Mutating a nanobody against Novispirillum itersonii ferredoxin

Target ferredoxin: MDREGLPPDGVRPFVFLEEALKPLGLCLRGGFTLTETDGLGEGSLLLVGSVGSALWSVAPQQFRAVDDPLDDWTRRVIDPLAARCGARVLYPFAGPPFYPFQHWLRRALGLHPSPTGLLMDPVYGLWHALRAALILPVPWSEPPPAAHPSPCETCEDKPCLSVCPVQAITPAGPQPHRCAAELTGLDRGRCVPQGCLARQACPVGRTDRYPTAQQAFHQRAFLRLIS

Starting nanobody, numbered sequentially: QVQLQESGGGLVQAGGSLRLSCAASGTNLSGSTNGWYRQAPGKEREFVATIYIKGGTFYADSVKGRFTISRDNAKNTVYLQMNSLKPEDTAVYYCAVRRYLGSDSPDYEYYWGQGTQVTVSS

Co-folded model of the target and the binder:
Amino acid sequence: MDREGLPPDGVRPFVFLEEALKPLGLCLRGGFTLTETDGLGEGSLLLVGSVGSALWSVAPQQFRAVDDPLDDWTRRVIDPLAARCGARVLYPFAGPPFYPFQHWLRRALGLHPSPTGLLMDPVYGLWHALRAALILPVPWSEPPPAAHPSPCETCEDKPCLSVCPVQAITPAGPQPHRCAAELTGLDRGRCVPQGCLARQACPVGRTDRYPTAQQAFHQRAFLRLIS
Amino acid sequence: QVQLQESGGGLVQAGGSLRLSCAASGTNLSGSTNGWYRQAPGKEREFVATIYIKGGTFYADSVKGRFTISRDNAKNTVYLQMNSLKPEDTAVYYCAVRRYLGSDSPDYEYYWGQGTQVTVSS
């Protein structure tokens, strides 16, 4: 056994992955056993993500001068980990093929959509994101997540529905085309340097809110995607 | 709620043509990236074709030059025209819609239809 760079025989890959991800500002966000309807073969799928600003305390120091530096960084740190544990890696920003990462997170953690469309975490609110999925040749042994009511069911004010300057967040769901028009239009200064006002207005997980610089970074990345 | 309904599958002889349709409700396809995937028995689901928000297209190598994806925004429908069909094109074909949720990179909703069977006989 080689403790310097490889997990010892008999150690579960989840423990190794959790320890390797933590200094990167990343964590496991649950998993499940794959079925035939997933179309990804047999094994388990583990979700890798970040909660709160943990990622932002690490990743920007290692960015390169490329168009998508966070995606670039993600590949550089996850590809070697996947190789070490024999995992197949999928990225939400890669494709085609595209994969249903939001459905996977709902399945893994039992989360529910918020009116913004982002999944509501009872601890982190809307301040979390997925960066990768790992497929391992071992079964997922954790019990299914307990049913949790969404914090949105008891949110009386629902400020996310009223603060967007282009009403992109509605009771019938998010209207991404309205947001895209704002970001690409002549008056696009409202959301790019500040981040999403509707996401910021959510009362859940305020201590985990992304810093303004991180929010602006994501807005600029989205603008490049839709331009 | 987003719903996708595929149609246009069936049995066709090798060298023939089929046109698949995917009608969407609960979302506007012009604001999303749309695609076709297929799955043969015992195999993983594979990518076939995509049409991006701005109308650009991309194809799997195995279908390039034979298949054409298109979108009719007025009918909220995406199509897959399949020409010069081969027995290896036999699969269940799935329509997919990938919709951006906002700016956190990348948060997407992703929906599949129920699938339509395409069978190509030699």
């Amino acid at each position: 056994m080689d403790r310097e760079g490889l997990p010892p025989d008999g150690v579960r890959p989840f423990v190794f992955l959790e320890e390797a991800l933590k200094p990167l500002g990343l964590c496991l966000r649950g998993g499940f056993t794959l079925t035939e309807t997933d179309g990804l073969g047999e094994g388990s799928l583990l979700l890798v993500g970040s909660v709160g600003s943990a990622l932002w305390s690490v990743a920007p120091q290692q960015f390169r001068a490329v168009d998508d530096p966070l995606d670039d960084w993600t590949r550089r740190v996850i590809d070697p980990l996947a190789a070490r544990c024999g995992a197949r890696v999928l990225y939400p920003f890669a494709g085609p093929p595209f994969y249903p990462f939001q459905h996977w997170l709902r399945r893994a953690l039992g989360l529910h959509p918020s009116p913004t469309g982002l999944l509501m975490d009872p601890v982190y609110g809307l301040w979390h994101a997925l960066r990768a999925a790992l497929i391992l040749p071992v079964p997922w042994s954790e019990p299914p997540p307990a049913a949790h009511p969404s914090p949105c069911e008891t949110c009386e004010d629902k400020p996310c529905l009223s603060v967007c300057p282009v009403q992109a967040i509605t009771p019938a769901g998010p209207q991404p085309h309205r947001c895209a028009a704002e970001l690409t239009g002549l008056d696009r200064g409202r959301c790019v340097p500040q981040g999403c006002l509707a996401r910021q207005a959510c009362p859940v997980g305020r201590t985990d809110r992304y810093p303004t610089a991180q929010q602006a970074f994501h807005q600029r990345a989205f603008l490049r995607l839709i331009s | 709620q987003v719903q996708l309904q595929e149609s246009g599958g069936g049995l066709v002889q090798a060298g023939g043509s089929l046109r698949l349709s995917c009608a969407a409700s609960g979302t506007n396809l012009s604001g999303s990236t749309n695609g076709w995937y297929r799955q043969a028995p015992g195999k993983e689901r594979e990518f076939v074709a995509t049409i991006y928000i701005k109308g650009g297209t991309f194809y799997a190598d195995s279908v390039k030059g034979r298949f054409t994806i298109s979108r009719d925004n007025a009918k909220n429908t995406v199509y897959l025209q399949m020409n010069s069909l081969k027995p290896e094109d036999t699969a269940v074909y799935y329509c997919a819609v990938r919709r951006y949720l906002g700016s956190d990179s990348p948060d997407y909703e992703y929906y599949w239809g129920q699938g339509t069977q395409v069978t190509v006989s030699s």

All structures and binding outcomes here were computed, and none was checked by experiment.

1. G31→F in CDR1 and S103→F in CDR3 were together predicted to boost binding. S103 had rested against target H218 and Q219, whereas the phenyl ring lay among target T116, L118, C196 and R199. F31 reached target H177 and A180, where glycine had made no steady contact. Either ring could have helped by burying more surface, and this variant became the incumbent.

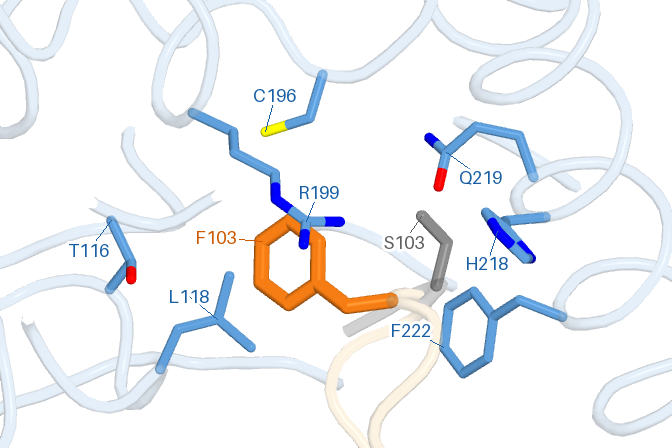
S103→F beside target T116, L118, C196 and R199, with the old side chain gray, the new one orange and target residues blue. In every panel, a dashed line is a polar contact in that particular model; only those that persist from model to model count as bonds in the text.

2. With D107→Y and E109→I in CDR3, predicted binding was sharply reduced. Y107 met target P92 and I109 met target Q102, but the aspartate's hydrogen bonds to the target backbone at F101 and Q102 disappeared. The added packing may have been poor compensation for those bonds or for the two lost charges.

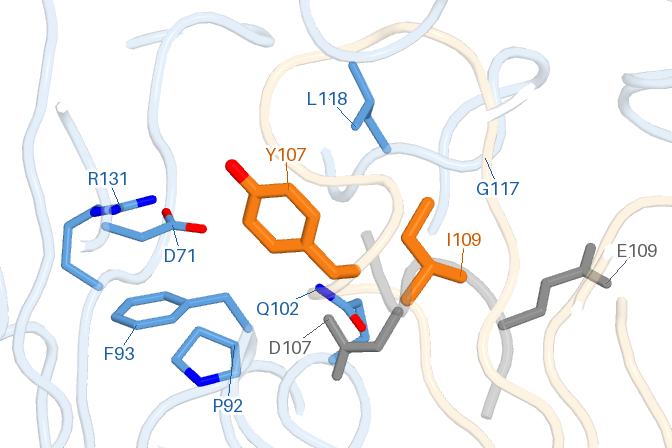
D107→Y and E109→I near target P92, F93 and Q102.

3. N28→P in CDR1 and R99→V in CDR3 had a negative predicted effect. Proline settled against target H177, but the short valine hardly reached target P176, which arginine had covered. Neighboring binder R98 also lost its hydrogen bond to the target P92 backbone, suggesting a looser hold at the base of CDR3.

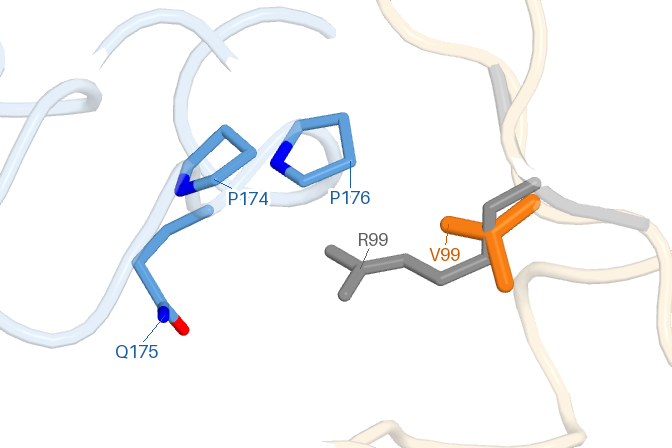
R99→V beside target P174, Q175 and P176.

4. The reversion F103→S, paired with Y110→I in CDR3, was predicted to diminish binding. Serine hydrogen-bonded to target Q219 but vacated the site around target L118 and C196. I110 kept tyrosine's packing against target F98, Y99 and P100, without its hydrogen bond to the F98 backbone. Either loss could have contributed.

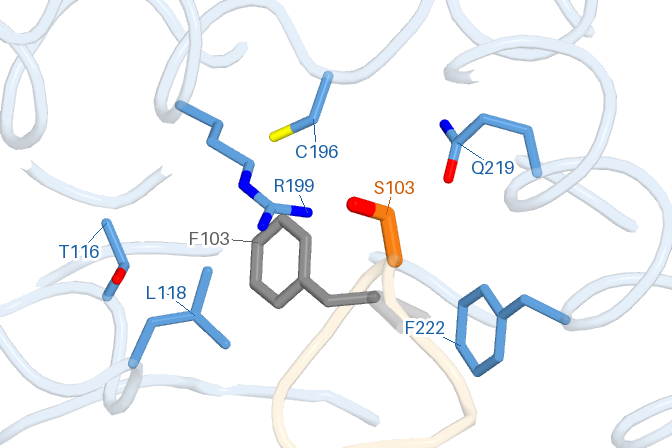
F103→S with target L118, C196, R199 and Q219.

5. Y110→L alone left predicted binding essentially unchanged, and the incumbent stayed. Leucine lay against target Y99 and P100 but gave up both packing and hydrogen bonding to target F98, while binder Y108 gained a bond to the target Y99 backbone. The Y110 hydroxyl thus seemed dispensable, which pointed toward position 103 as the likelier cause of the previous loss.

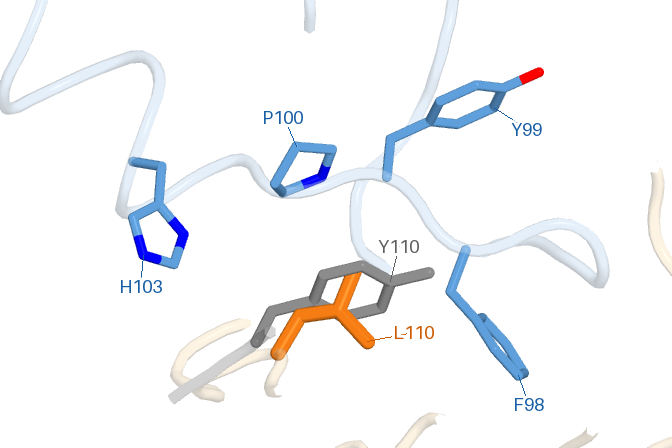
Y110→L beside target F98, Y99 and P100.

6. P106→I in CDR3 was predicted to be helpful and was carried forward. Proline had only grazed target P92, whereas isoleucine packed against both P92 and F93. A branched hydrocarbon plausibly suited this nonpolar patch. Removing proline may also have let the loop resettle: binder Y100 and L101 gained contacts with target F222 and L118, respectively, although binder D104 lost its salt bridge to target R199.

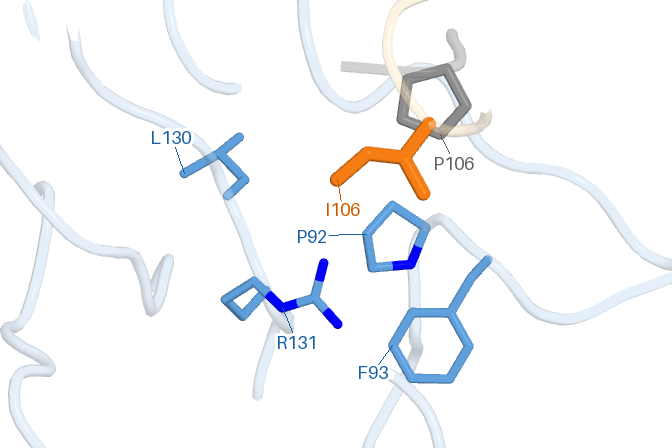
P106→I beside target P92 and F93.

7. For D107→W with E109→H, the predicted effect was strongly negative. H109 hydrogen-bonded to target Q102, but tryptophan found no steady partner, whereas D107 in this incumbent had leaned on target L118. Binder D104 lost its bond to target H218, and binder S105 left target A221 and L225, so the bulkier pair may have disturbed the loop.

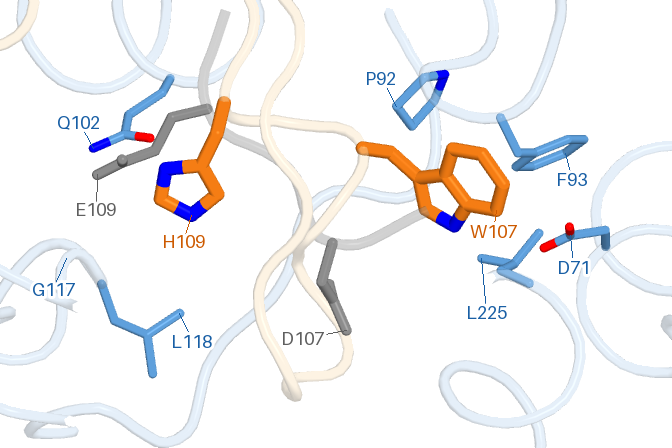
D107→W and E109→H near target Q102, G117 and L118, with the old binder laid onto the new pose.

8. K54→W in CDR2 and R99→Y were predicted to diminish binding greatly. Lysine and arginine had hydrogen-bonded to the target backbone at S227 and P174, respectively. Tryptophan merely brushed target L225, tyrosine made no lasting contact, and the pose shifted. Rigid rings apparently could not stand in for these long, flexible donors.

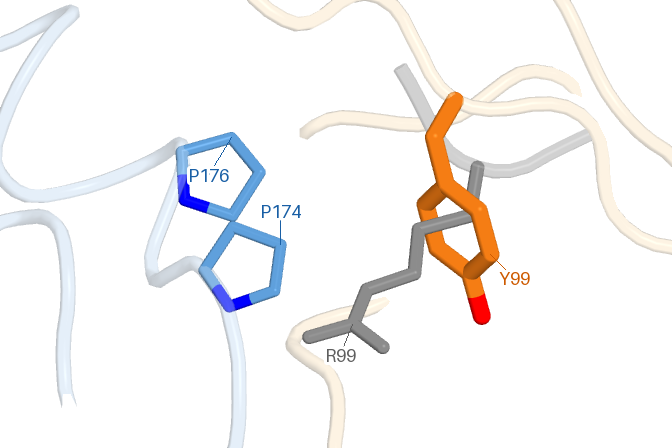
R99→Y near target P174 and P176.

9. Combining Y52→S in CDR2 with F103→Y was predicted to be very harmful. Serine gave up only glancing contacts with target G95, P96 and F98. Y103 kept phenylalanine's neighbors and added a hydrogen bond to the target T116 backbone. These contacts did not explain so large a drop, though nearby binder Y100 and L101 lost packing.

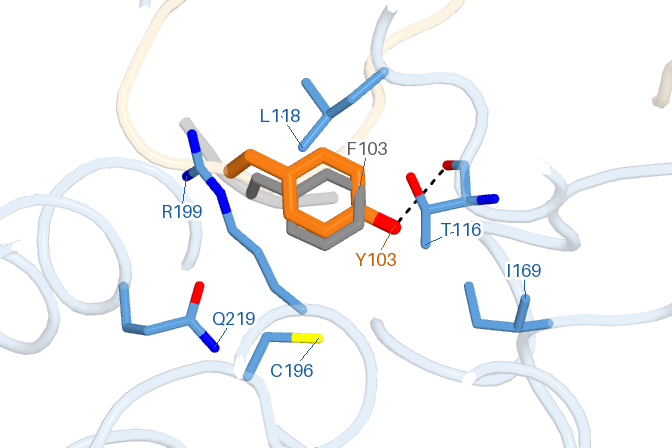
F103→Y among target T116, L118, C196 and R199.

10. After Y52→F and F103→N, predicted binding was greatly reduced. F52 sat more firmly than tyrosine on target P96 and F98, but N103 retained only target C196, losing T116, L118 and R199. The small polar amide probably left the ring's site underfilled.

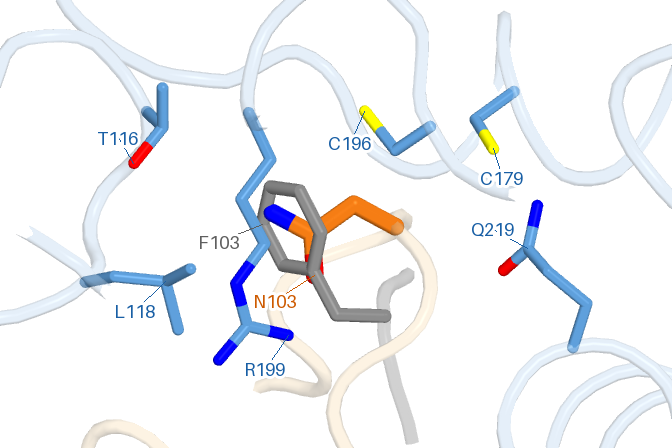
F103→N among target T116, L118, C196 and R199.

11. F31→M and R98→V improved predicted binding, and both entered the incumbent. Methionine kept the contact with target A180 and exchanged target P176 and I226 for H177. Valine, at the base of CDR3, packed against target F98 as arginine had, while binder Y52 and Y108 gained contacts with target P96 and F98, respectively. Removing a bulky charge beside this nonpolar loop may have helped, but neither mutation was tested alone.

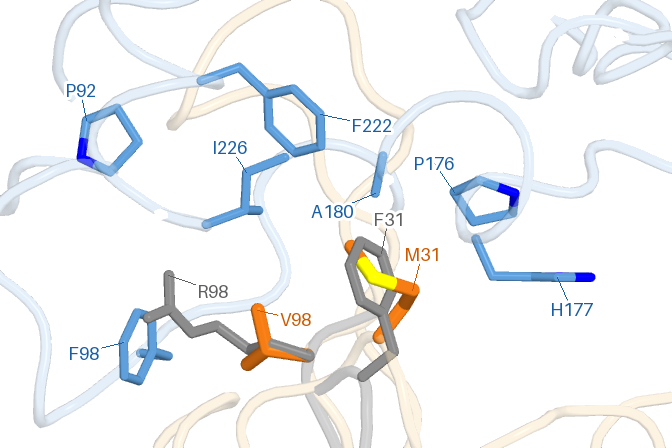
F31→M and R98→V with target F98, H177 and A180.

12. G102→I and F103→K in CDR3 had a strongly negative predicted effect. Isoleucine pressed against target P176, C179 and F222, where glycine had made little contact, and lysine kept phenylalanine's partners. Placing a positive charge beside target R199 may have been costly, as may forcing a branched residue into glycine's place.

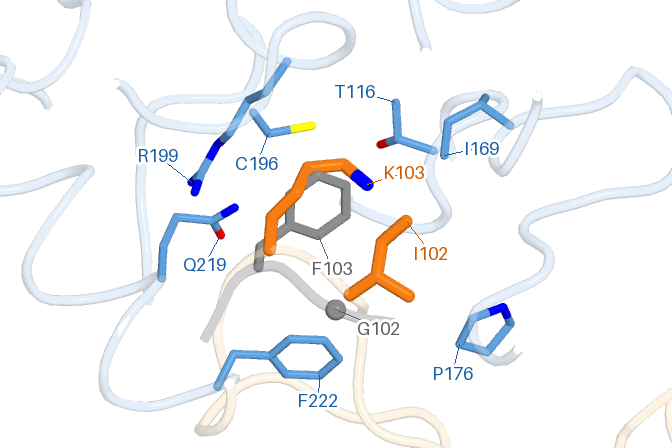
G102→I and F103→K near target P176, C196, R199 and F222.

13. F58→L in CDR2 and G102→S were predicted to be harmful. Leucine still touched target P96, and serine firmed up glycine's faint contacts with target C179 and F222, so the contacts offered no clear explanation. The loss of an aromatic face against proline, or of glycine's backbone freedom, might have mattered.

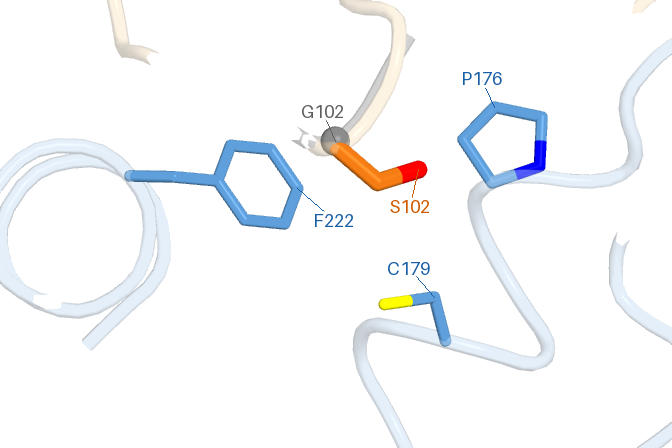
G102→S beside target P176, C179 and F222.

14. L101→Q and S105→W in CDR3 were predicted to diminish binding severely. Leucine had nestled against target G117, L118 and P174, and serine against target A221 and L225. The variant could not be placed reliably on the target, leaving its contacts unknown. Glutamine may have weakened hydrophobic packing, or tryptophan may have crowded the target helix.

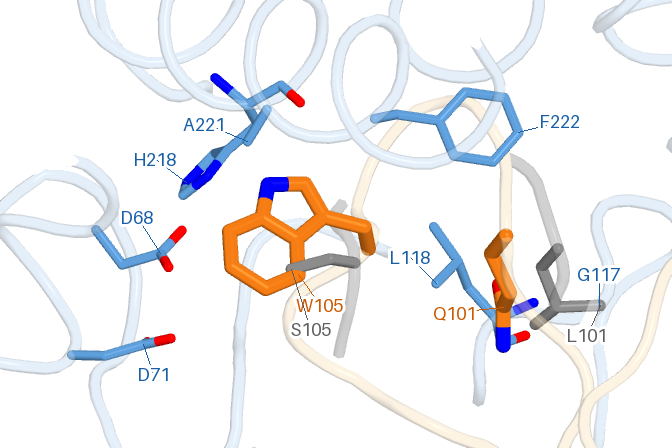
L101→Q and S105→W with target G117, L118 and A221.

15. With F103→R and Y110→I, predicted binding was much reduced. Arginine left the phenylalanine site to form a salt bridge with target D71 and lie along target A221, F222 and L225. I110 again kept its packing but lacked the hydrogen bond to target F98. The pose shifted, and binder framework E44 lost its salt bridge to target R88, suggesting that the new arrangement came at the expense of the wider interface.

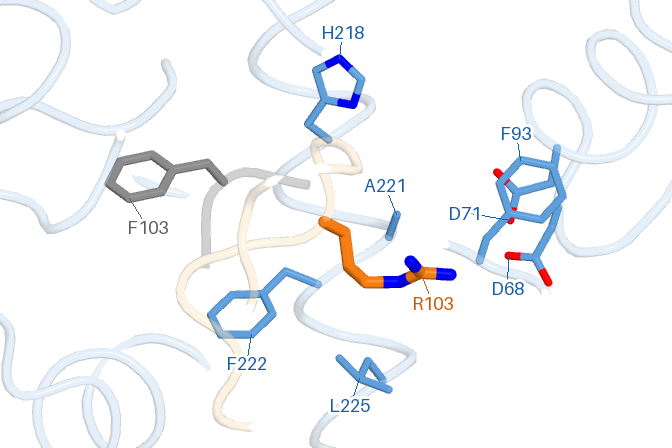
F103→R near target D71, A221, F222 and L225, with the old binder laid onto the new pose.

The best design carried G31→M, R98→V, S103→F and P106→I, and its predicted binding was greatly improved over the start, with a confidently modelled interface.

Final nanobody: QVQLQESGGGLVQAGGSLRLSCAASGTNLSMSTNGWYRQAPGKEREFVATIYIKGGTFYADSVKGRFTISRDNAKNTVYLQMNSLKPEDTAVYYCAVVRYLGFDSIDYEYYWGQGTQVTVSS

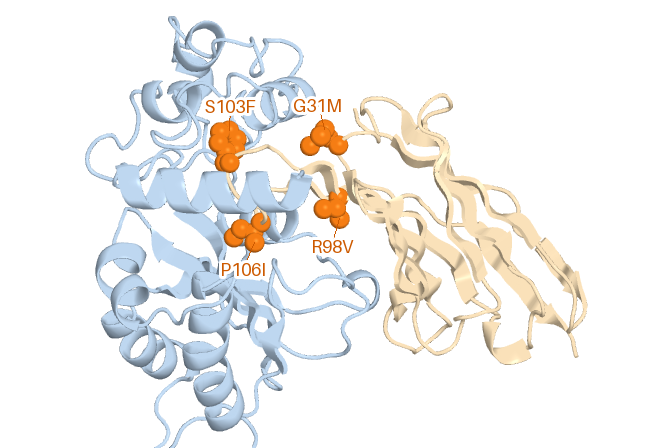
The final complex, with the target pale blue, the binder pale orange and side chains that differ from the start as orange spheres.

The predictions favored a binder with hydrophobic CDR3 anchors: phenylalanine at 103 among target T116, L118, C196 and R199, and isoleucine at 106 on target P92 and F93, the only gain traced to a single mutation. Methionine at 31 and valine at 98 were favored as a pair. Binder aromatics Y37, F47, Y52, F58 and Y110 covered the target loop from P96 to P100, with leucine tolerated at 110. Binder K54 and R99 supplied flexible donors to the target backbone, and binder E44 paired with target R88.

The predictions disfavored polar or charged replacements at binder 103, even tyrosine, along with aromatics at 54, 99, 105 and 107 and the loss of L101 or G102, although each was tested only alongside another mutation. Extra contacts alone were no guarantee of better predicted binding.